# Substitutions in a minibinder against a SET domain methyltransferase

The target is a SET domain-containing protein-lysine N-methyltransferase from Saprospirales.

Target sequence: MSLQQAPIFVAYSEVHGKGVFAGRDIEVGEVIEVCPIILFPKDQLADVRKTVLDDYYFDWGEHGEWFAFCMGYGSFYNHSYEPNAEYGMDFDAQTIDFYCIKPIAAGDEILINYNGEADNKEIVWFMK

Starting binder sequence: RPRADRNLTSAKRAVRRARRLYAKGMLLAKQDPSPETIAQARRELSRLEAVVDADPQDSEIRELYAKLLAAVDELEARQ

Co-folded model of the target and the binder:
Amino acid sequence: MSLQQAPIFVAYSEVHGKGVFAGRDIEVGEVIEVCPIILFPKDQLADVRKTVLDDYYFDWGEHGEWFAFCMGYGSFYNHSYEPNAEYGMDFDAQTIDFYCIKPIAAGDEILINYNGEADNKEIVWFMK
Amino acid sequence: RPRADRNLTSAKRAVRRARRLYAKGMLLAKQDPSPETIAQARRELSRLEAVVDADPQDSEIRELYAKLLAAVDELEARQ
């Protein structure tokens, strides 16, 4: 069984570097991407933080023992305080799932809030 | 980019979990029916039901559950 995902593509963003864009209209409640992950434990974090990969890992859970690299296009989604998508961890499937919360027109950039919620206005670390 | 997937307040986590489970369930419910697809959709529905049970006051979570239940019932009826 294969799961149908929305077509998406990577291109240069006016927001920041590369970004992820909708290949068709995406409706609220649709899955955008289900990204498998590569897990690594806390004792490898210091080594990761010495590399460019320091900007791309996610916390995996609440306890600081595990971290994840998001595969697929998961590390390319850019930030907005007015996002049109959200993401969340599926611990059973070991994926990070991206889904639409506001209609996204074909060709529009898909944006998430790096602070985890659509209306969270806390300063994202890279904007300091 | 996203360095942290912050856990939110328990109420906000519940709504986001419900939205995610709803989205995954609906993706499955739009597939051609098969025993495997129906089982997977029922699993997502069950996971969403647990979110309803844990936060029964949230109208959005209940609405998402009702919609997914209807979609999974329709998937199974098409088998």

All structures and binding effects here are predictions rather than measurements, and they may be mistaken.

1. Computed for L8P with L27I: much weaker binding to the target. In the starting design, binder L8 lies in a loop against target E117, and L27, in the first helix, rests on target L3, Q4 and V31. The mutant has no reliable pose. Proline may restrict the loop, or isoleucine may fit the nonpolar patch less well, but the effects cannot be separated.

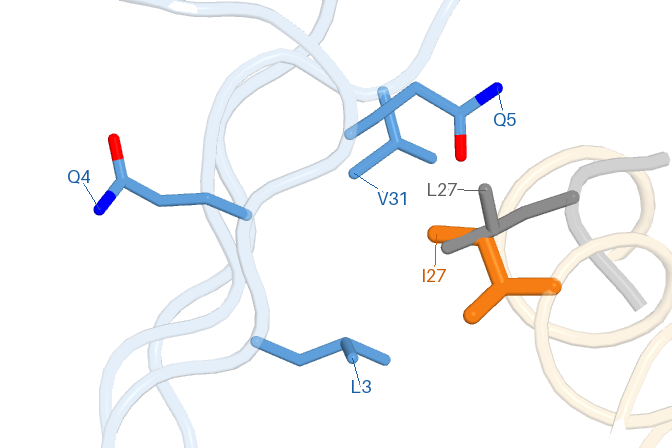
L27I beside target L3, Q4, Q5 and V31, with the old side chain gray, the new one orange and target residues blue. The close-ups each come from a single predicted structure, whose polar contacts are dashed; the text counts only contacts that most of the models share.

2. Under R6P and N7H, predicted binding to the target is far worse. Neither loop residue has a lasting target contact beforehand, and the mutant cannot be placed with confidence, so contacts offer no explanation. One possibility is that proline distorts the loop linking the binder's N-terminus to its first helix.

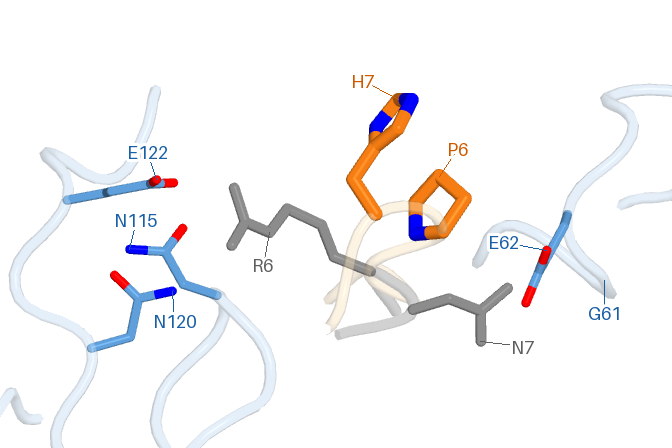
R6P and N7H overlaid on the earlier pose, near target G61, E62, N115, N120 and E122.

3. Following N7K, the binder is expected to bind about as strongly as before. Neither asparagine nor lysine at this loop position holds on to the target. A salt bridge appears elsewhere, between binder R17 and target E122, without evident benefit. The starting design remains the best design so far.

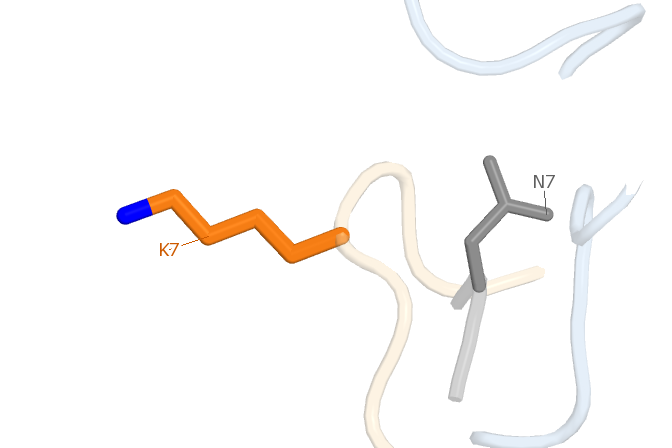
N7K with the old binder overlaid on the new pose and no target residue close enough to draw.

4. With R3P and R43Y, binding to the target drops, per the model. Binder R3, in the N-terminal loop, forms a salt bridge with target D54 and leans against Y57 and W125, although it also lies near the positive R49. Binder R43, in the second helix, has no persistent contact. The mutant's pose is uncertain. Losing arginine's charge and reach at position 3 is a plausible cause, though R43Y may contribute.

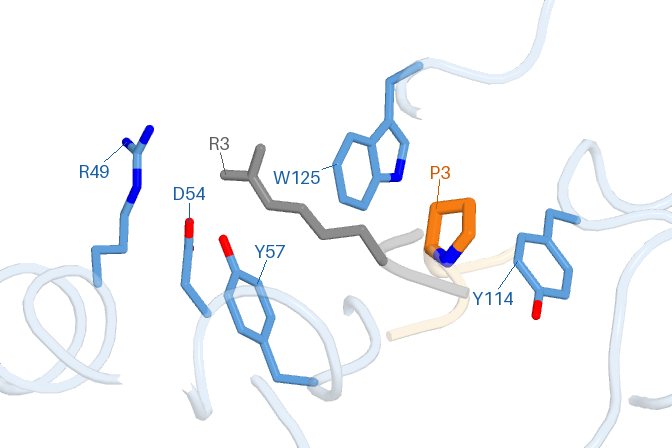
R3P overlaid on the earlier pose, among target R49, D54, Y57, Y114 and W125.

5. Computed for P2M: essentially unaltered binding to the target. Binder P2 sits against target F58 and Y114. Methionine keeps these aromatic neighbors, adds Y87 and makes backbone hydrogen bonds with Y57 and D59; unlike proline, it has an amide hydrogen to donate. The pose shifts, bringing binder R1 to target D54 but also near R49. The added contacts bring no clear gain, and the substitution is not kept.

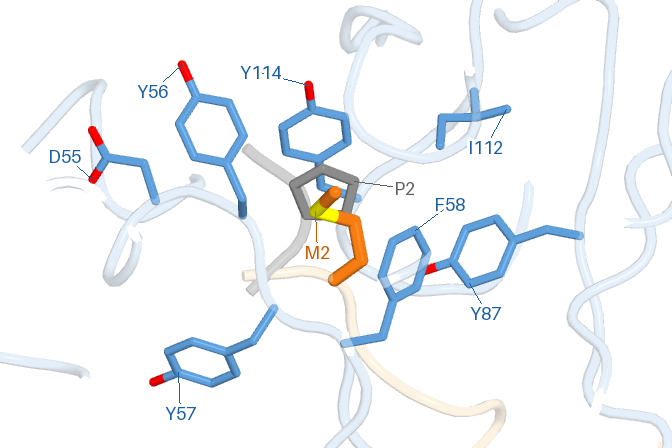
P2M among target Y57, F58, Y87 and Y114.

6. Under N7H and S34A, predicted binding is practically unaffected. Both binder positions lie in loops without regular target contact; H7 only grazes target E117, and A34 stays clear. In a shifted pose, binder K24 gains contacts with target V34 and T95, while binder R47 loses its salt bridge to D90. Neither substitution is kept. The tolerance of N7H here points toward R6P as the difficulty in mutant 2.

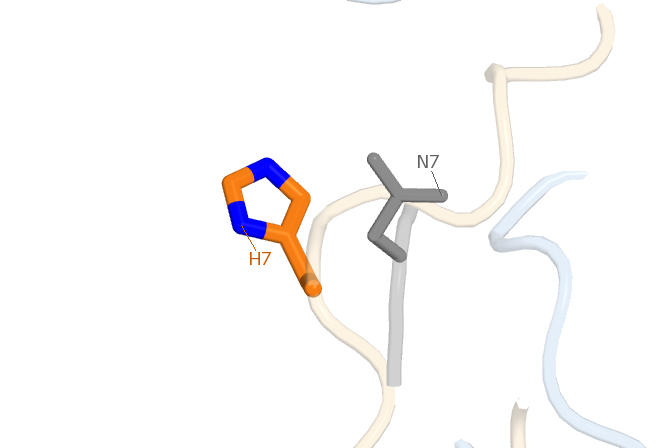
N7H with the old binder overlaid on the new pose and no target residue within drawing range.

7. Following R1I and L27T, the binder is predicted to bind more weakly. Binder R1 lies against target Y56 and hydrogen-bonds to N78 and the K18 backbone. Isoleucine, whose side chain cannot form such bonds, settles against D55 and W125 instead. Binder T27 retains target Q4 but gives up the leucine's contacts with L3 and V31. Either loss could account for the result.

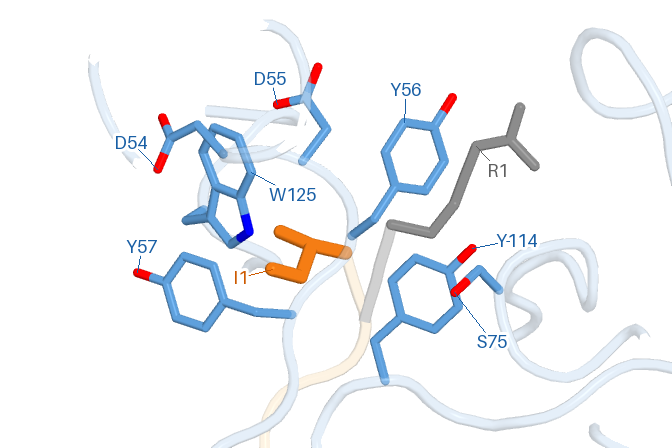
R1I near target D54, D55, Y56, Y57 and W125.

8. With M26R, binding to the target rises, per the model. Binder M26, in the first helix, has no lasting contact, whereas arginine reaches target E27 and E30 and forms a salt bridge with E27. A long, positive side chain suits this acidic loop, which probably explains the gain, although the pose also shifts and binder R47 loses its bridge to target D90. This mutant becomes the best design so far.

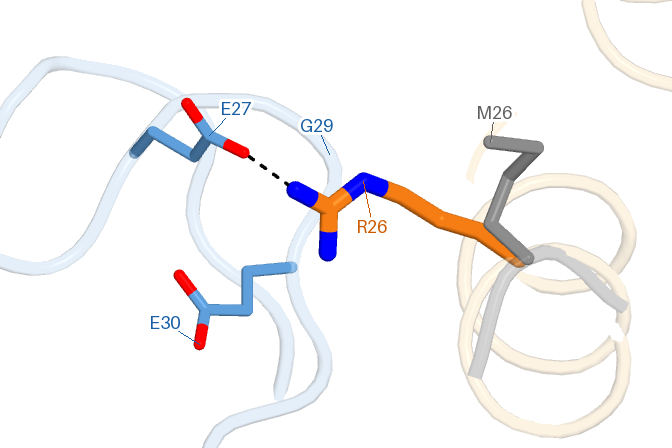
M26R beside target E27, G29 and E30.

9. Computed for K12Y with R19E: much weaker binding. Both positions are in the binder's first helix, where K12 pairs with target E117, and R19 pairs with E86 while resting on Y99. No dependable pose emerges for the mutant. Tyrosine removes one positive charge and glutamate reverses the other beside an acidic partner, so lost charge complementarity is the likely cause.

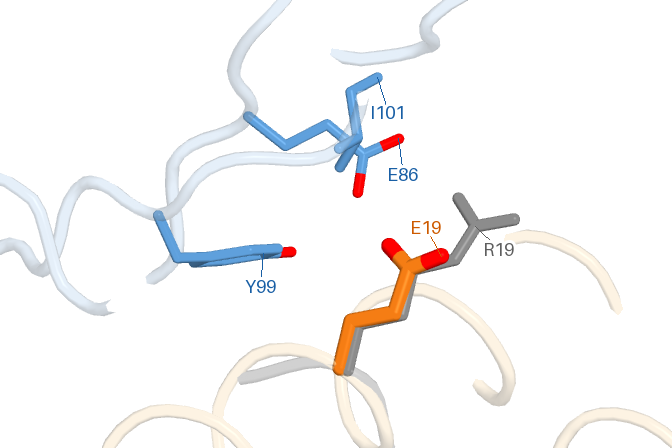
R19E overlaid on the earlier pose, near target E86, Y99 and I101.

10. Under P2R and L27T, predicted binding is better. Binder R2 gives up the proline's contacts with target F58, Y87 and Y114 and lies near the positive R49, which does not explain a gain. Binder T27 loses Q4 but keeps L3 and V31 and hydrogen-bonds to the V31 backbone, a bond leucine's side chain cannot make. As the pose shifts, binder K24 also reaches L3 and V31, and binder R13 pairs with target E62. The pair is carried into the best design so far, though neither substitution can take sole credit: L27T also appeared in mutant 7, without that hydrogen bond.

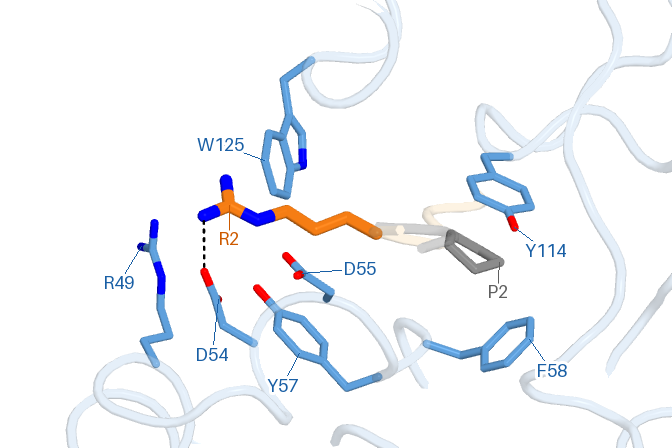
P2R near target R49, D54, Y57, F58 and Y114.

11. Following R2S and Q31L, the binder is expected to bind far more weakly. Serine at binder position 2 escapes target R49, touches Y57 and F58 and hydrogen-bonds to D59, none of which looks harmful. Binder Q31, in the loop after the first helix, lies against target L3 and Q4 and hydrogen-bonds to the backbone of S2 and Q4. Leucine merely brushes Q4, and binder Q40 also loses its bond to target S2. A loosened hold on the target's N-terminus may be responsible, though R2S cannot be excluded.

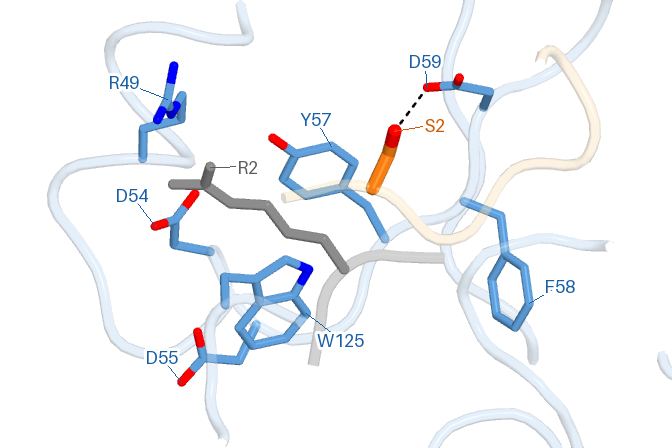
R2S near target R49, Y57, F58 and D59.

12. With R1L and A4E, binding falls, per the model. Binder R1 rests against target Y114 at this stage, while leucine finds no stable partner. Binder A4 only skims its neighbors, including target D59 and Y87. Glutamate makes a backbone hydrogen bond to D59 but also sets its negative charge against that aspartate. Repulsion and the lost arginine contact are both plausible costs.

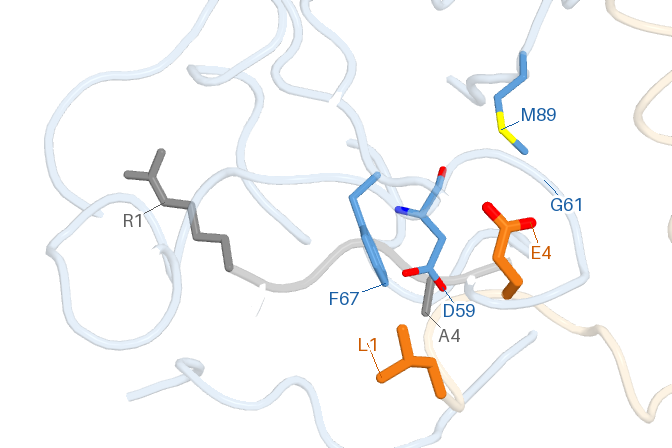
R1L and A4E with the old binder overlaid on the new pose, showing target D59, G61, F67 and M89.

13. Computed for R1M with R20Q: roughly unaltered binding. Binder M1 trades target Y114 for W125 and a backbone hydrogen bond with D54. In the first helix, R20 forms salt bridges with target D90 and D97 and hydrogen-bonds to the M89 backbone. Glutamine loses the bridges but hydrogen-bonds to D97 and the backbone of G88 and M89. A neutral amide may therefore be enough here, unless the substitutions offset each other. The best design so far is unchanged.

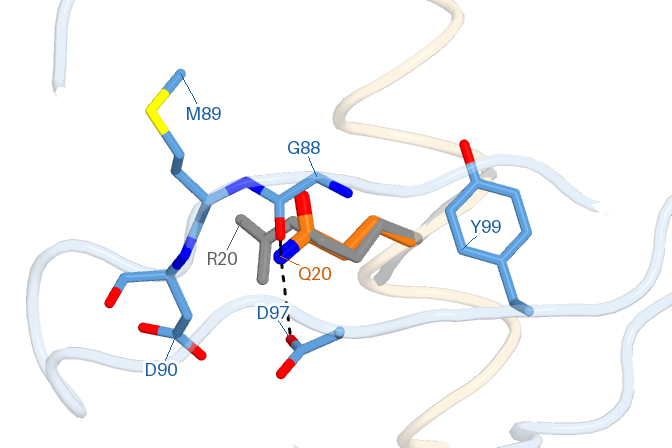
R20Q among target G88, M89, D90, D97 and Y99.

14. Under N7F and R16N, predicted binding is far worse. Binder position 7 stays marginal, exchanging a faint contact with target N115 for one with E122. Binder R16, in the first helix, forms a salt bridge with target E86 and hydrogen-bonds to the backbone of Y87 and G116. The shorter, neutral asparagine keeps only a hydrogen bond from its own backbone to Y99. Since position 7 has tolerated other residues, R16N is the likelier cause.

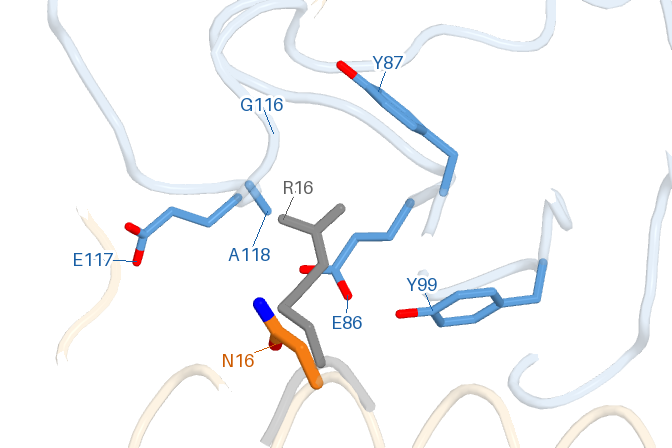
R16N near target E86, Y87, Y99 and G116.

15. Following R16H and E36D, the binder is predicted to bind more weakly. Binder H16 makes only glancing contact with target E86, Y99 and G116, without arginine's salt bridge or hydrogen bonds. Position 36, in the binder's second helix, is only loosely associated with the target's N-terminus either way. Together with mutant 14, this suggests that position 16 needs arginine's length and charge.

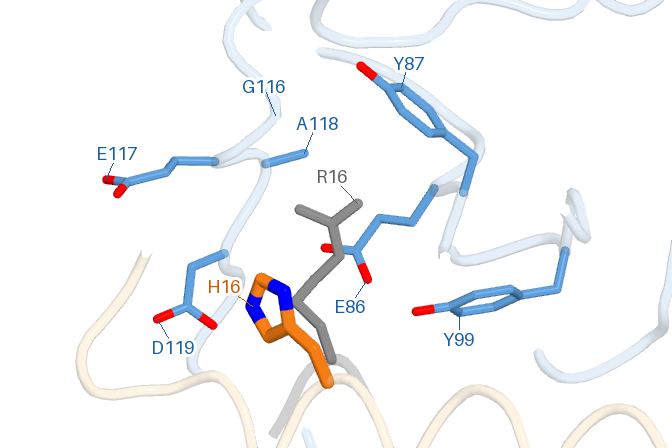
R16H near target E86, Y87, Y99 and G116.

16. With A4G and R20Q, binding rises, per the model. Binder G4 lightly touches target D59 and M89, while Q20 again replaces arginine's salt bridges with hydrogen bonds to D97 and the backbone of G88 and M89. Binder R1 gains a salt bridge with target D54, despite lying near R49. Glycine's flexibility may help the N-terminal loop settle. Mutant 13 also carried R20Q but lacked R1, so the gain cannot be assigned to glycine alone. Both substitutions enter the best design so far.

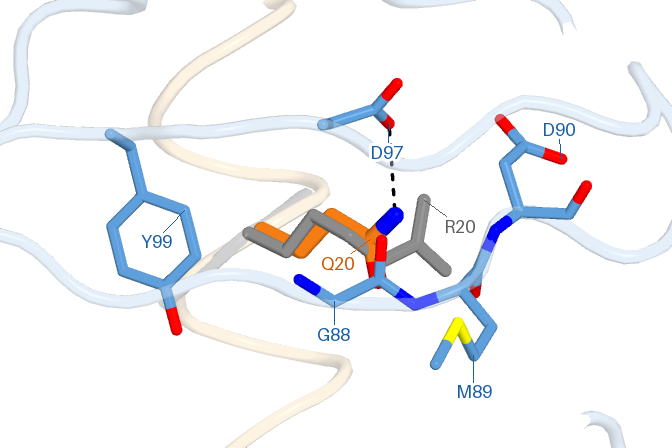
R20Q beside target G88, M89, D90, D97 and Y99.

17. Computed for R1W with Q31Y: much weaker binding. Binder R1 now pairs with target D54, lies against Y57 and W125 and makes a backbone hydrogen bond with D55; tryptophan keeps only a faint contact with Y57. The pose shifts, and binder R3 takes over contacts with D55 and Y56 from R2. Binder Y31 still touches the target's N-terminus but loses glutamine's hydrogen bond to the S2 backbone. Both rings displace polar interactions, and either may be costly.

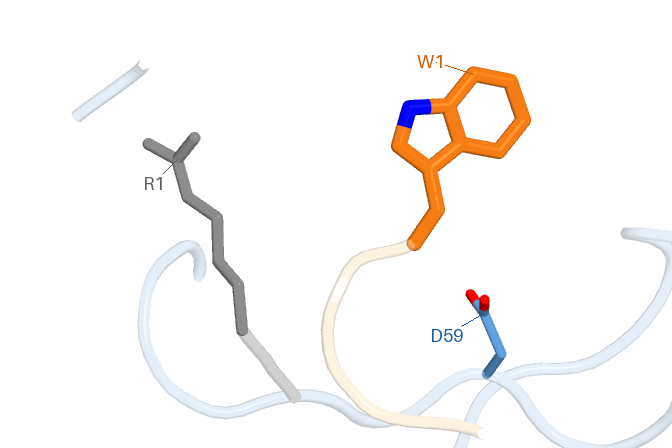
R1W with the old binder overlaid on the new pose, showing target D59.

18. Under A23L and K30R, predicted binding is worse. Both sites are in the binder's first helix. L23 keeps alanine's contact with target Y99 and adds G29, while R30 forms a salt bridge with target E27 that lysine did not make. However, binder R19 loses both its bridge to E86 and its contact with Y99. The bulkier leucine may crowd R19 away, although its effect is not isolated.

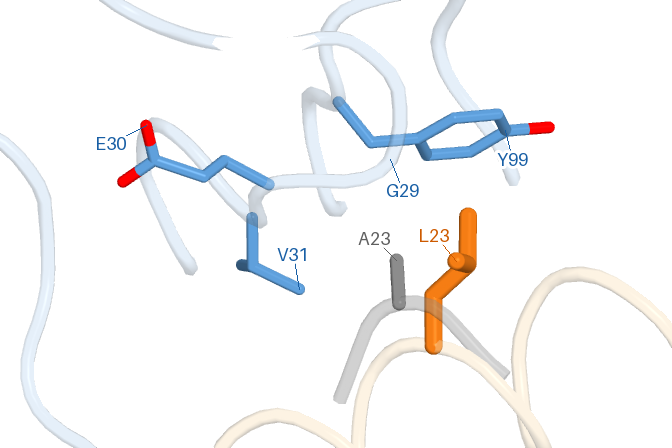
A23L among target G29, E30, V31 and Y99.

The best design overall is mutant 16, which carries P2R, A4G, R20Q, M26R and L27T. It is predicted to bind far better than the starting design, with a confidently modelled interface.

Final binder sequence: RRRGDRNLTSAKRAVRRARQLYAKGRTLAKQDPSPETIAQARRELSRLEAVVDADPQDSEIRELYAKLLAAVDELEARQ

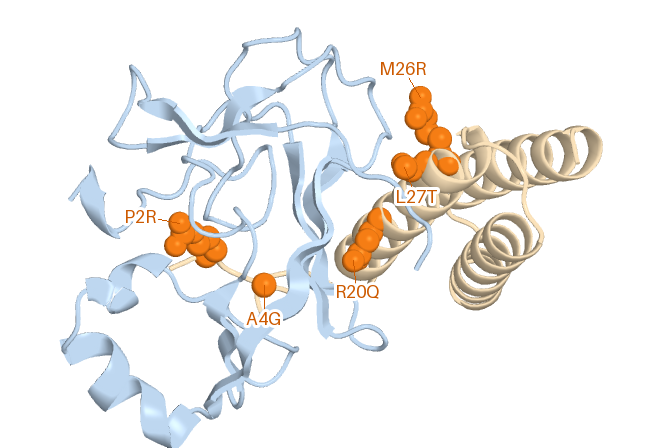
The final complex, with the target pale blue, the binder pale orange and side chains that differ from the start as orange spheres.

For this target, the predictions favor a first helix that presents long, positive side chains to acidic residues: binder K12 to target E117, R13 to E62, R16 and R19 to E86, K24 to D90 and D97, and R26 to E27. The clearest evidence is for R26, introduced alone, followed by R16. Between these charges, they favor a hydrogen-bonding residue such as glutamine at position 20, a small alanine at 23 against target Y99, and threonine at 27 against L3 and V31. Binder Q31 supplies hydrogen bonds to the target's N-terminal backbone.

In the binder's N-terminal loop, the favored arrangement is a run of arginines followed by glycine. In the final model, R1 pairs with target D54, R2 lies among Y56, F58 and Y114 while hydrogen-bonding to nearby backbone, and R3 pairs with E122. Position 7 appears tolerant.

The predictions argue against new prolines at binder positions 3, 6 and 8, negative charges facing target D59 or E86, shorter residues at 16, extra bulk at 23, and leucine or tyrosine at 31. Isoleucine, leucine and tryptophan at position 1 also appear unfavorable, although methionine seems tolerated. These cautions all come from paired substitutions, so each is an inference.